# Substitutions in a Minibinder Against an Antitoxin SocA-like Panacea Domain-containing Protein

The target was an antitoxin SocA-like Panacea domain-containing protein from Bacteria.

Target sequence: MLEKNLIRANEDIVTVSTIAKSMGWGAVSEQSFQRILYLVQVLYSFKHEGENIFSYYHFTVTTFGPYSDLIERSLVFLRSSLKLREEEGGLVLCSKKEIPLNQEKVEWLKTIMYMLGKYGEKRLFGFIVNDPSYENASQTNNIDGIDTSSPDSETLKVLKDFKIAFEQTLDDASAISDEKYIELYFEYVFSEIIK

Starting binder sequence: SKREEELERMKIFFRFLSKVFEKHGMKPFDQVRITAKVLPLYYNKLKKKGKSKYEIFEEIIKKILKIIAKGLKEGKSIEEIIEEIKKVI

Here is the predicted structure of the unmutated complex.
Amino acid sequence: MLEKNLIRANEDIVTVSTIAKSMGWGAVSEQSFQRILYLVQVLYSFKHEGENIFSYYHFTVTTFGPYSDLIERSLVFLRSSLKLREEEGGLVLCSKKEIPLNQEKVEWLKTIMYMLGKYGEKRLFGFIVNDPSYENASQTNNIDGIDTSSPDSETLKVLKDFKIAFEQTLDDASAISDEKYIELYFEYVFSEIIK
Amino acid sequence: SKREEELERMKIFFRFLSKVFEKHGMKPFDQVRITAKVLPLYYNKLKKKGKSKYEIFEEIIKKILKIIAKGLKEGKSIEEIIEEIKKVI
């Protein structure tokens, strides 16, 4: 019987692969799975109250960006069970049809991946190393992990400040969604900071 | 729409500040933080001057950019820079 969190990671990774295929990305590198799921986790609590439903990932800082052992183990399992195969540039779904199981997770994964699709897989590393929670953990030599699931993480503090600035400036901000604030944040970071 | 025009004007404001940040080598997340704190100060000052959010008021933006540039050069915190902006504009 598989570990509970490994089953969860398998579902997330199959979902990411399915969305990537539908977006025309082709293969997704192992590091890109780590970076995508990092952003999925760290941004989750900006829109959603309550427990972070991706909180079972524990990311640490590495030379290749955020790393979760659970994601690596899931990628190994999915390759050995013939759900994913290696191609040039990464991993792709093997199977004829993969149906995402958890609709709440699917919607959030889609939201983040569609935003990242505007900028492409190869720009993920530059974005991630500038992410406030990642940079804070890197600078403080925090080997225990990056604070990515807390609503008080450095990333969420910055994003909340960003949202508040618009709310204090616009005549009526009530119709602006949290997804729109994340889109504006990505646009600013990708356009002005990491070009 | 009016809201879309406001959002576009705010993006242009962010681009003005980015030129100062490039000049002074500011860390990326500090750029986002200081920009977010300056945005409402600038636009509230425009409102007091009877200017619309669709106008760039160069005299105010120049004062803000000078204070940011000087504070960064002197190693001031984001909070210290914001307090100086409040005193001047």

All structures and binding effects reported here were computed by models; none was measured, and none should be taken as an experimental result.

## 1. M10L + T35V

Binder residue M10, in helix 1, packed against target residues F166, T169 and L170. Binder residue T35, in helix 2, hydrogen-bonded to target Y188. M10L exchanged one hydrophobic side chain for another, whereas T35V removed a hydroxyl with little change in size.

With M10L + T35V engineered into the binder, the target was predicted to find it a much looser partner. The template was kept. Neither new side chain could be placed reliably, so no new contacts can be described. Valine cannot replace the hydrogen bond to Y188, which may have contributed, but the two substitutions were not separated.

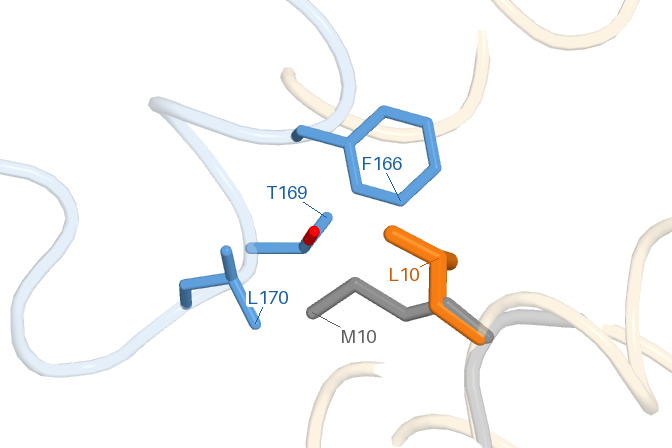
M10L in binder helix 1, with the old side chain in gray, the new one in orange and target residues F166, T169 and L170 in blue. Only one of the repeated predictions is pictured each time, with dashes for its possible hydrogen bonds; the text follows the consensus of the predictions, so the two can differ.

## 2. R15K + Y43F

Binder R15, in helix 1, packed against target E192 and formed a salt bridge with it. Binder Y43, in helix 2, packed on target T169. R15K preserved the positive charge, and Y43F removed only the ring hydroxyl.

The predicted binding call for R15K + Y43F against the target was a gain, and both substitutions entered the template. K15 still packed on E192, though without a modelled salt bridge, and F43 stayed on T169. Binder E6 gained a hydrogen bond to the backbone of target D171. The Y43 hydroxyl had no modelled partner on the target, so losing it may have cost nothing, but the pair cannot be credited individually.

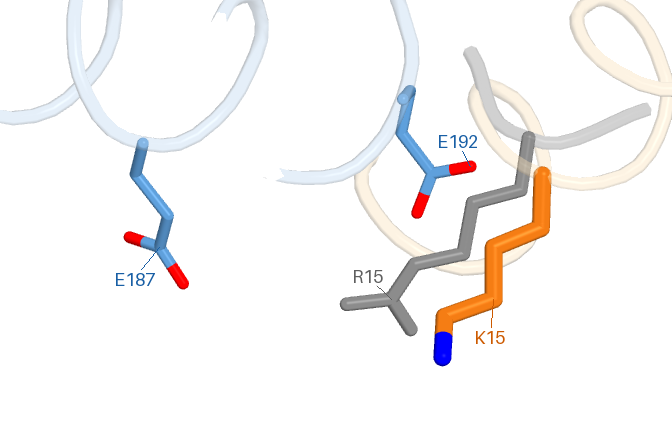
R15K in binder helix 1, shown with target residues E187 and E192.

## 3. L7V + K27M

Binder L7, in helix 1, packed on target F166. Binder K27, in the loop before helix 2, made only slight contact with target E135 and Q139. L7V shortened a hydrophobic side chain; K27M replaced a charged one with a neutral one.

Within the binder, the L7V + K27M change was predicted to decrease affinity for the target by a wide margin, and the template stood. V7 now met L184 instead of F166, and M27 lightly touched E135 alone. Binder T35 lost its hydrogen bond to Y188, P28 its contact with N130, and Q31 its contact with I193. New contacts from M10, F29 and K53 evidently did not compensate. Valine's smaller size probably explains the lost F166 contact, although the substitutions were tested together.

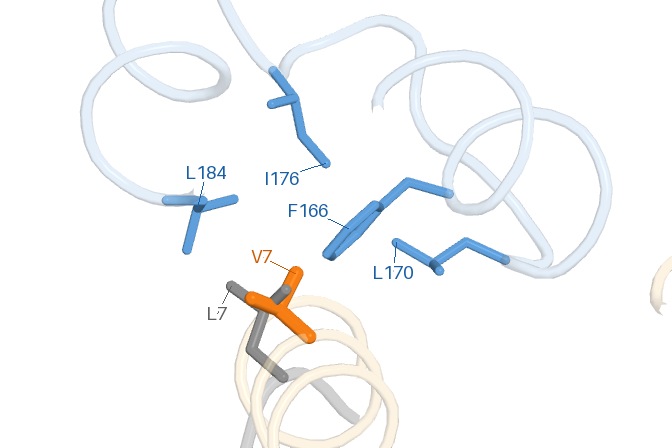
L7V in binder helix 1, shown with target residues F166, L170, I176 and L184.

## 4. L39M

Binder L39, in helix 2, packed on target A165 and T169. Methionine is also hydrophobic, but longer and unbranched.

Following L39M, the binder was predicted to bind the target more strongly, and M39 was carried forward. The new side chain packed on A165 and F166, giving up T169, while binder K53 formed a salt bridge with target D171. Methionine's extra length may have helped it reach the aromatic F166.

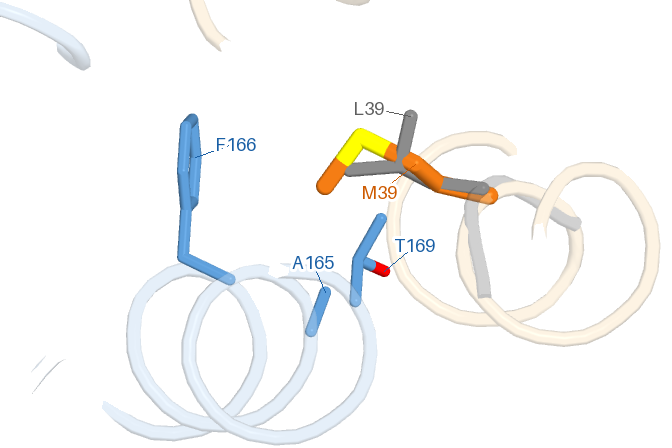
L39M in binder helix 2, shown with target residues A165, F166 and T169.

## 5. R3L

Binder R3, near the start of helix 1, packed on target I176. R3L replaced a long, charged side chain with a compact hydrophobic one.

When R3L was introduced into the template, predicted binding to the target was left essentially unchanged, and R3 was retained. L3 packed on both L170 and I176, and binder K2 gained contact with D171. Against that, binder L7 lost its contact with L170, and K53 lost its salt bridge with D171. The added hydrophobic contact was probably offset by these losses.

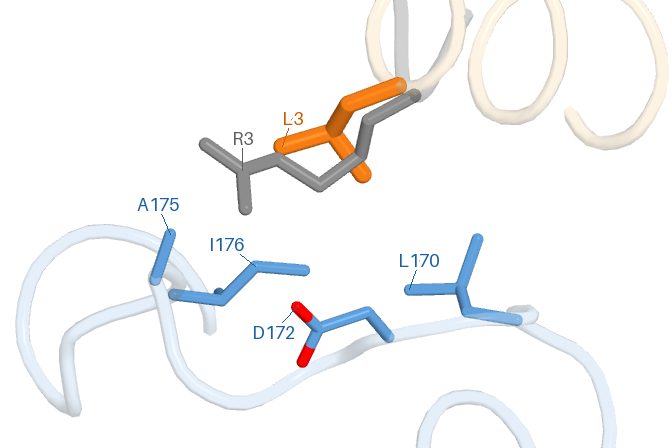
R3L in binder helix 1, shown with target residues L170, D172, A175 and I176.

## 6. P28Y + K53V

Binder P28, at the start of helix 2, packed on target N130 and I193. Binder K53, in helix 3, packed on target D171 and paired with its negative charge. P28Y introduced a large aromatic side chain, and K53V removed a positive charge.

The modelled interaction made by the P28Y + K53V variant lost much of its strength against the template, which was kept. Y28 added V189 to its contacts with N130 and I193, but V53 had no steady contact. Binder K27 gained a hydrogen bond to Q139 and R33 a salt bridge with D161, while E6 lost its hydrogen bond to the D171 backbone and K15 its salt bridge with E192. The lost polar and charged links may have outweighed the wider contact at position 28; the separate effects remain unknown.

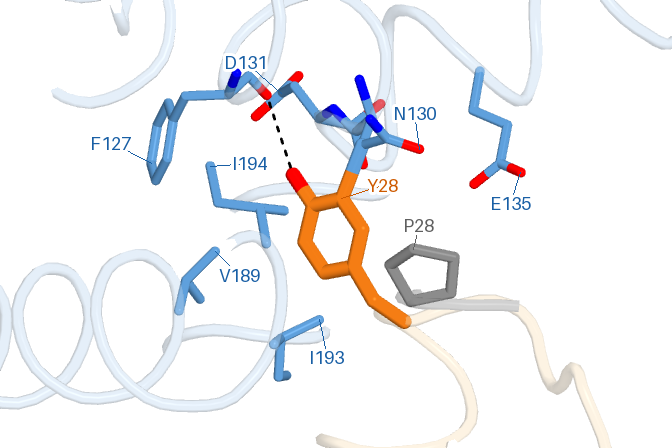
P28Y in binder helix 2, shown with target residues F127, N130, D131, E135, V189, I193 and I194.

## 7. M10I + I82V

Binder M10 still packed on target F166, T169 and L170. Binder I82, in helix 4, had no steady contact with the target. M10I put a branched hydrophobic side chain at the interface; I82V slightly shortened one away from it.

If M10I + I82V were engineered into the binder, the target would be expected to find it a tighter partner. Both substitutions were carried forward. I10 kept F166 and T169 but gave up L170, and V82 remained without target contact. The contacts do not explain the gain, nor do they show which substitution was responsible.

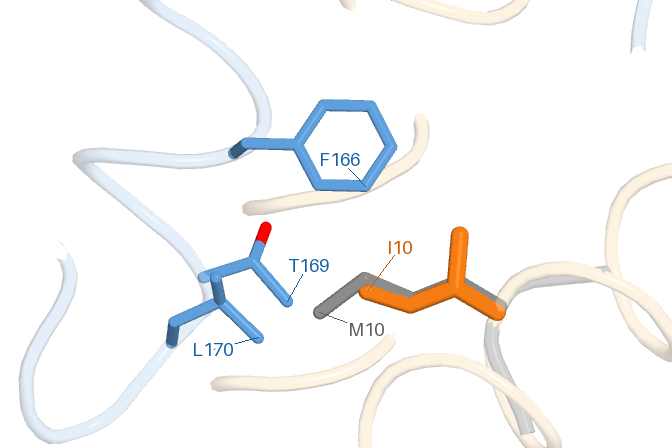
M10I in binder helix 1, shown with target residues F166, T169 and L170.

## 8. E6L + Q31E

Binder E6, in helix 1, packed on target L170 and hydrogen-bonded to the backbone of D171, despite lying near that residue's like charge. Binder Q31, in helix 2, packed on target I193. E6L exchanged a charged side chain for a hydrophobic one, and Q31E added a negative charge.

The predicted binding call for E6L + Q31E against the target was a loss, and the template was unchanged. L6 kept L170 and E31 kept I193, but the hydrogen bond to D171 disappeared. Binder K2 also lost its salt bridge with D171, and I10 its contact with T169. Binder S18 exchanged a hydrogen bond to the E192 side chain for one to its backbone. Leucine's inability to hydrogen-bond through its side chain may have mattered, though Q31E could also have contributed.

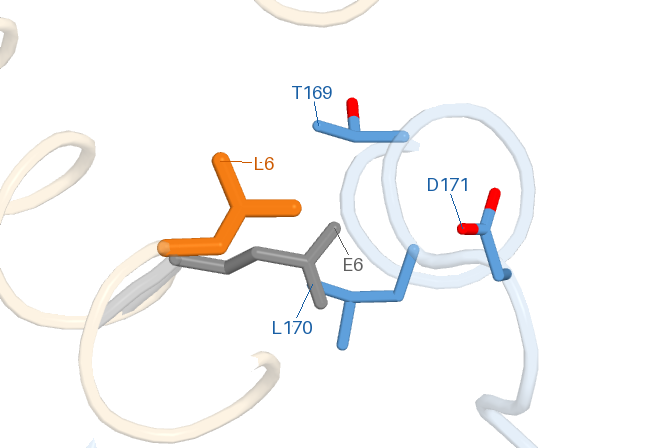
E6L in binder helix 1, shown with target residues T169, L170 and D171.

## 9. I34L + A36N + K53N

Binder A36, in helix 2, lay lightly against target D161, F162 and A165. I34, also in helix 2, and K53, in helix 3, had no steady target contact in this template. I34L reshaped a hydrophobic side chain, A36N added a polar amide, and K53N removed a charge.

Within the binder, the I34L + A36N + K53N change was predicted to increase affinity for the target, and all three substitutions joined the template. N36 hydrogen-bonded to the backbone of V158 and packed on D161 and F162. L34 and N53 remained without steady contact, while binder S18 gained hydrogen bonds to the E192 backbone and to K195. Asparagine's added size and polarity offer a plausible reason, but the combined test does not isolate it.

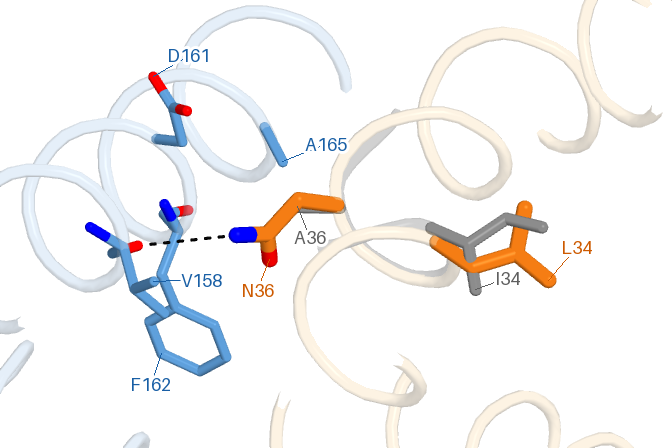
A36N and I34L in binder helix 2, shown with target residues V158, D161, F162 and A165.

## 10. F43L

Binder F43, in helix 2, packed on target T169. F43L kept the position hydrophobic but removed the aromatic ring.

Following F43L, the binder was predicted to bind the target more weakly, and F43 was retained. L43 still packed on T169, but neighboring binder residue M39 lost its contact there. Leucine's smaller, non-aromatic side chain may have supported this region less well.

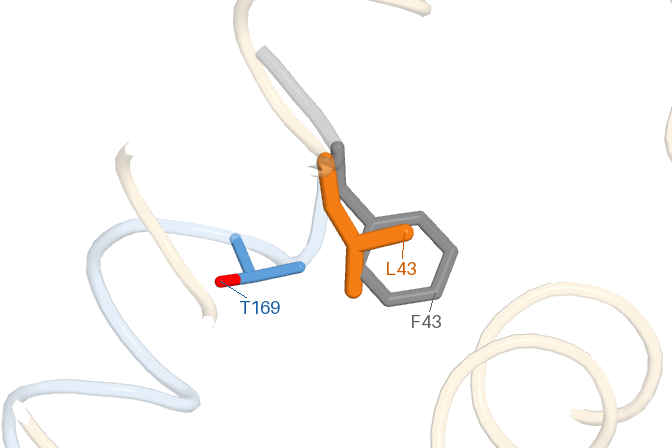
F43L in binder helix 2, shown with target residue T169.

## 11. E6P + E22K + N36Q

Binder E6 packed on target L170 and hydrogen-bonded to the D171 backbone. Binder E22, in helix 1, formed a salt bridge with target K195. Binder N36 hydrogen-bonded to the V158 backbone and packed on D161 and F162. E6P removed a charged side chain, E22K reversed a charge, and N36Q lengthened an amide side chain.

When E6P + E22K + N36Q was introduced into the template, predicted binding to the target was weakened, and none was adopted. P6 only grazed L170, K22 had no steady contact, and Q36 preserved the contacts of N36. Binder L7, S18 and V32 lost contacts with L170, K195 and V158, respectively. Placing lysine near the like-charged K195 was probably unfavorable, but the loss cannot be assigned to one substitution.

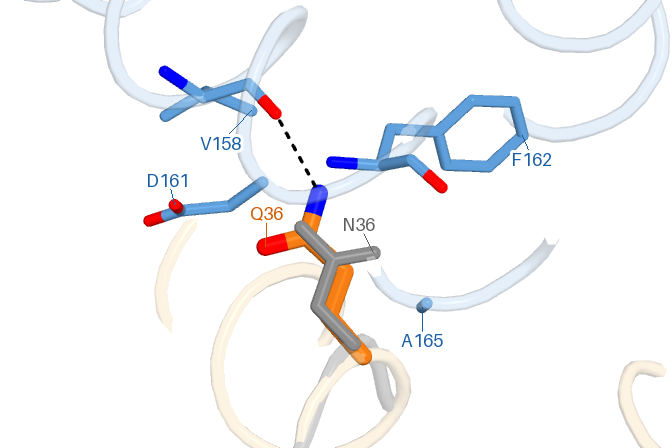
N36Q in binder helix 2, shown with target residues V158, D161, F162 and A165.

## 12. K15R

Binder K15, in helix 1, formed a salt bridge with target E192. K15R restored the starting residue at this position while leaving the rest of the template intact.

The modelled interaction made by the K15R variant kept about the strength of the template, which retained K15. R15 preserved the salt bridge and also packed on E192. Both side chains carry a positive charge, which probably explains why they were nearly interchangeable.

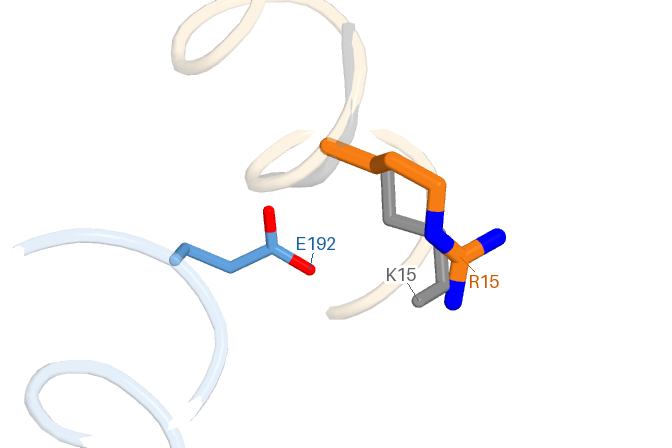
K15R in binder helix 1, shown with target residue E192.

## 13. F21W + R33L + N36W

Binder F21, in helix 1, lay lightly against target Y188. In helix 2, binder R33 packed on V158, while N36 hydrogen-bonded to the V158 backbone and packed on D161 and F162. F21W enlarged an aromatic side chain, R33L removed a charge, and N36W replaced a small amide with a bulky aromatic group.

With F21W + R33L + N36W engineered into the binder, the target was predicted to find it a much looser partner, and the template was kept. None of the new side chains could be placed reliably. Tryptophan's bulk at position 36 may have been hard to accommodate, but the three effects were not separated.

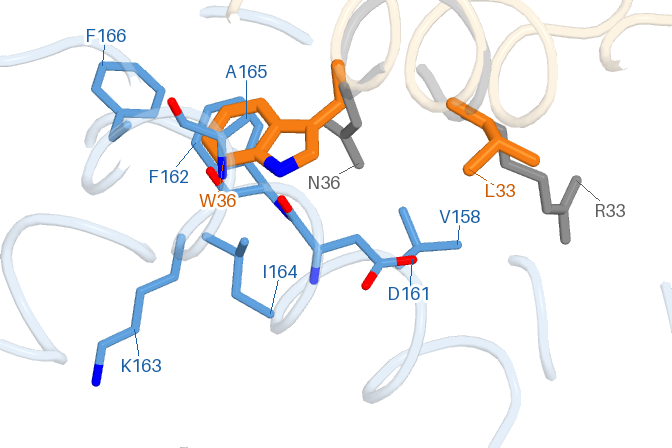
N36W and R33L, with the variant laid onto the earlier design's pose, shown near target residues V158, D161, F162, K163, I164, A165 and F166.

## 14. K27M

Binder K27, in the loop between helices 1 and 2, made slight contact with target E135 and Q139. K27M removed its positive charge, this time without another substitution.

The predicted binding call for K27M against the target was no clear change, and K27 was retained. M27 touched the same two residues just as lightly. With so little contact at stake, the lost charge probably mattered little.

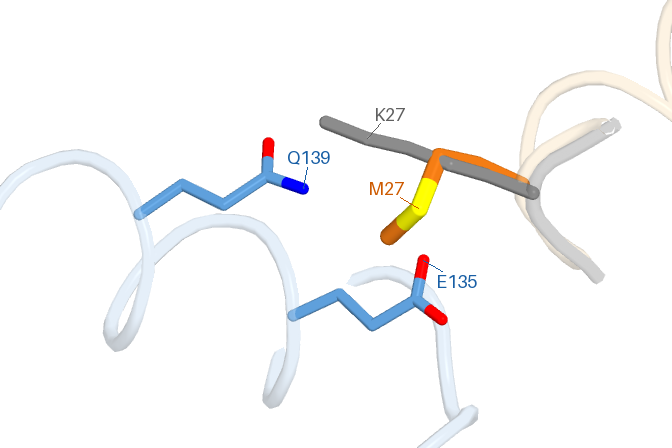
K27M in the binder loop, shown with target residues E135 and Q139.

## 15. K15M

Binder K15 formed a salt bridge with target E192. K15M removed the charge while keeping a long side chain.

Within the binder, the K15M change was not predicted to alter affinity for the target appreciably, and K15 stayed. M15 packed on E192 in place of the salt bridge. That packing may have offset the lost charge pairing.

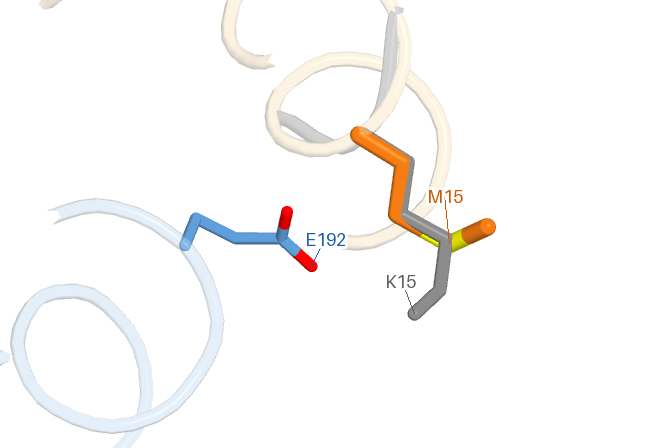
K15M in binder helix 1, shown with target residue E192.

## Final design

The overall best design was the template reached with I34L + A36N + K53N, which also carried R15K, Y43F, L39M, M10I and I82V. It was predicted to bind much more strongly than the starting design.

Final binder sequence: SKREEELERIKIFFKFLSKVFEKHGMKPFDQVRLTNKVMPLYFNKLKKKGKSNYEIFEEIIKKILKIIAKGLKEGKSIEEIVEEIKKVI

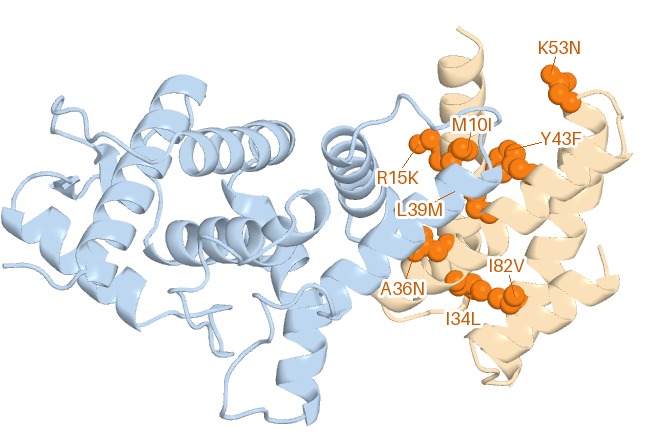
The whole final complex, with the target in pale blue, the binder in pale orange and side chains that differ from the start shown as orange spheres.

## What this target wants from a binder

The predictions favor a hydrophobic face built from helices 1 and 2. Binder L7, I10, F14 and M39 met the target around F162, F166 and L170, while F43 packed on T169. At position 43, phenylalanine was favored over leucine. Position 39 favored methionine over leucine. Isoleucine at position 10 appeared only in a favorable pair, and valine at position 7 only in an unfavorable one, so those preferences are less certain.

Polar and charged side chains suit the surrounding surface. In the final model, binder K2 and K47 paired with D171, K11 with E187, and E22 with K195. T35 hydrogen-bonded to Y188, and N36 to the V158 backbone. E6 is worth keeping for its link to the D171 backbone, since both variants that replaced it were predicted to be weaker, though each carried other substitutions. Positions 3, 15 and 27 were more tolerant.

The predictions advise caution with charge reversal near K195, loss of the T35 hydroxyl, and tryptophan at position 36. Each appeared only in a combination, so these remain cautions rather than isolated effects.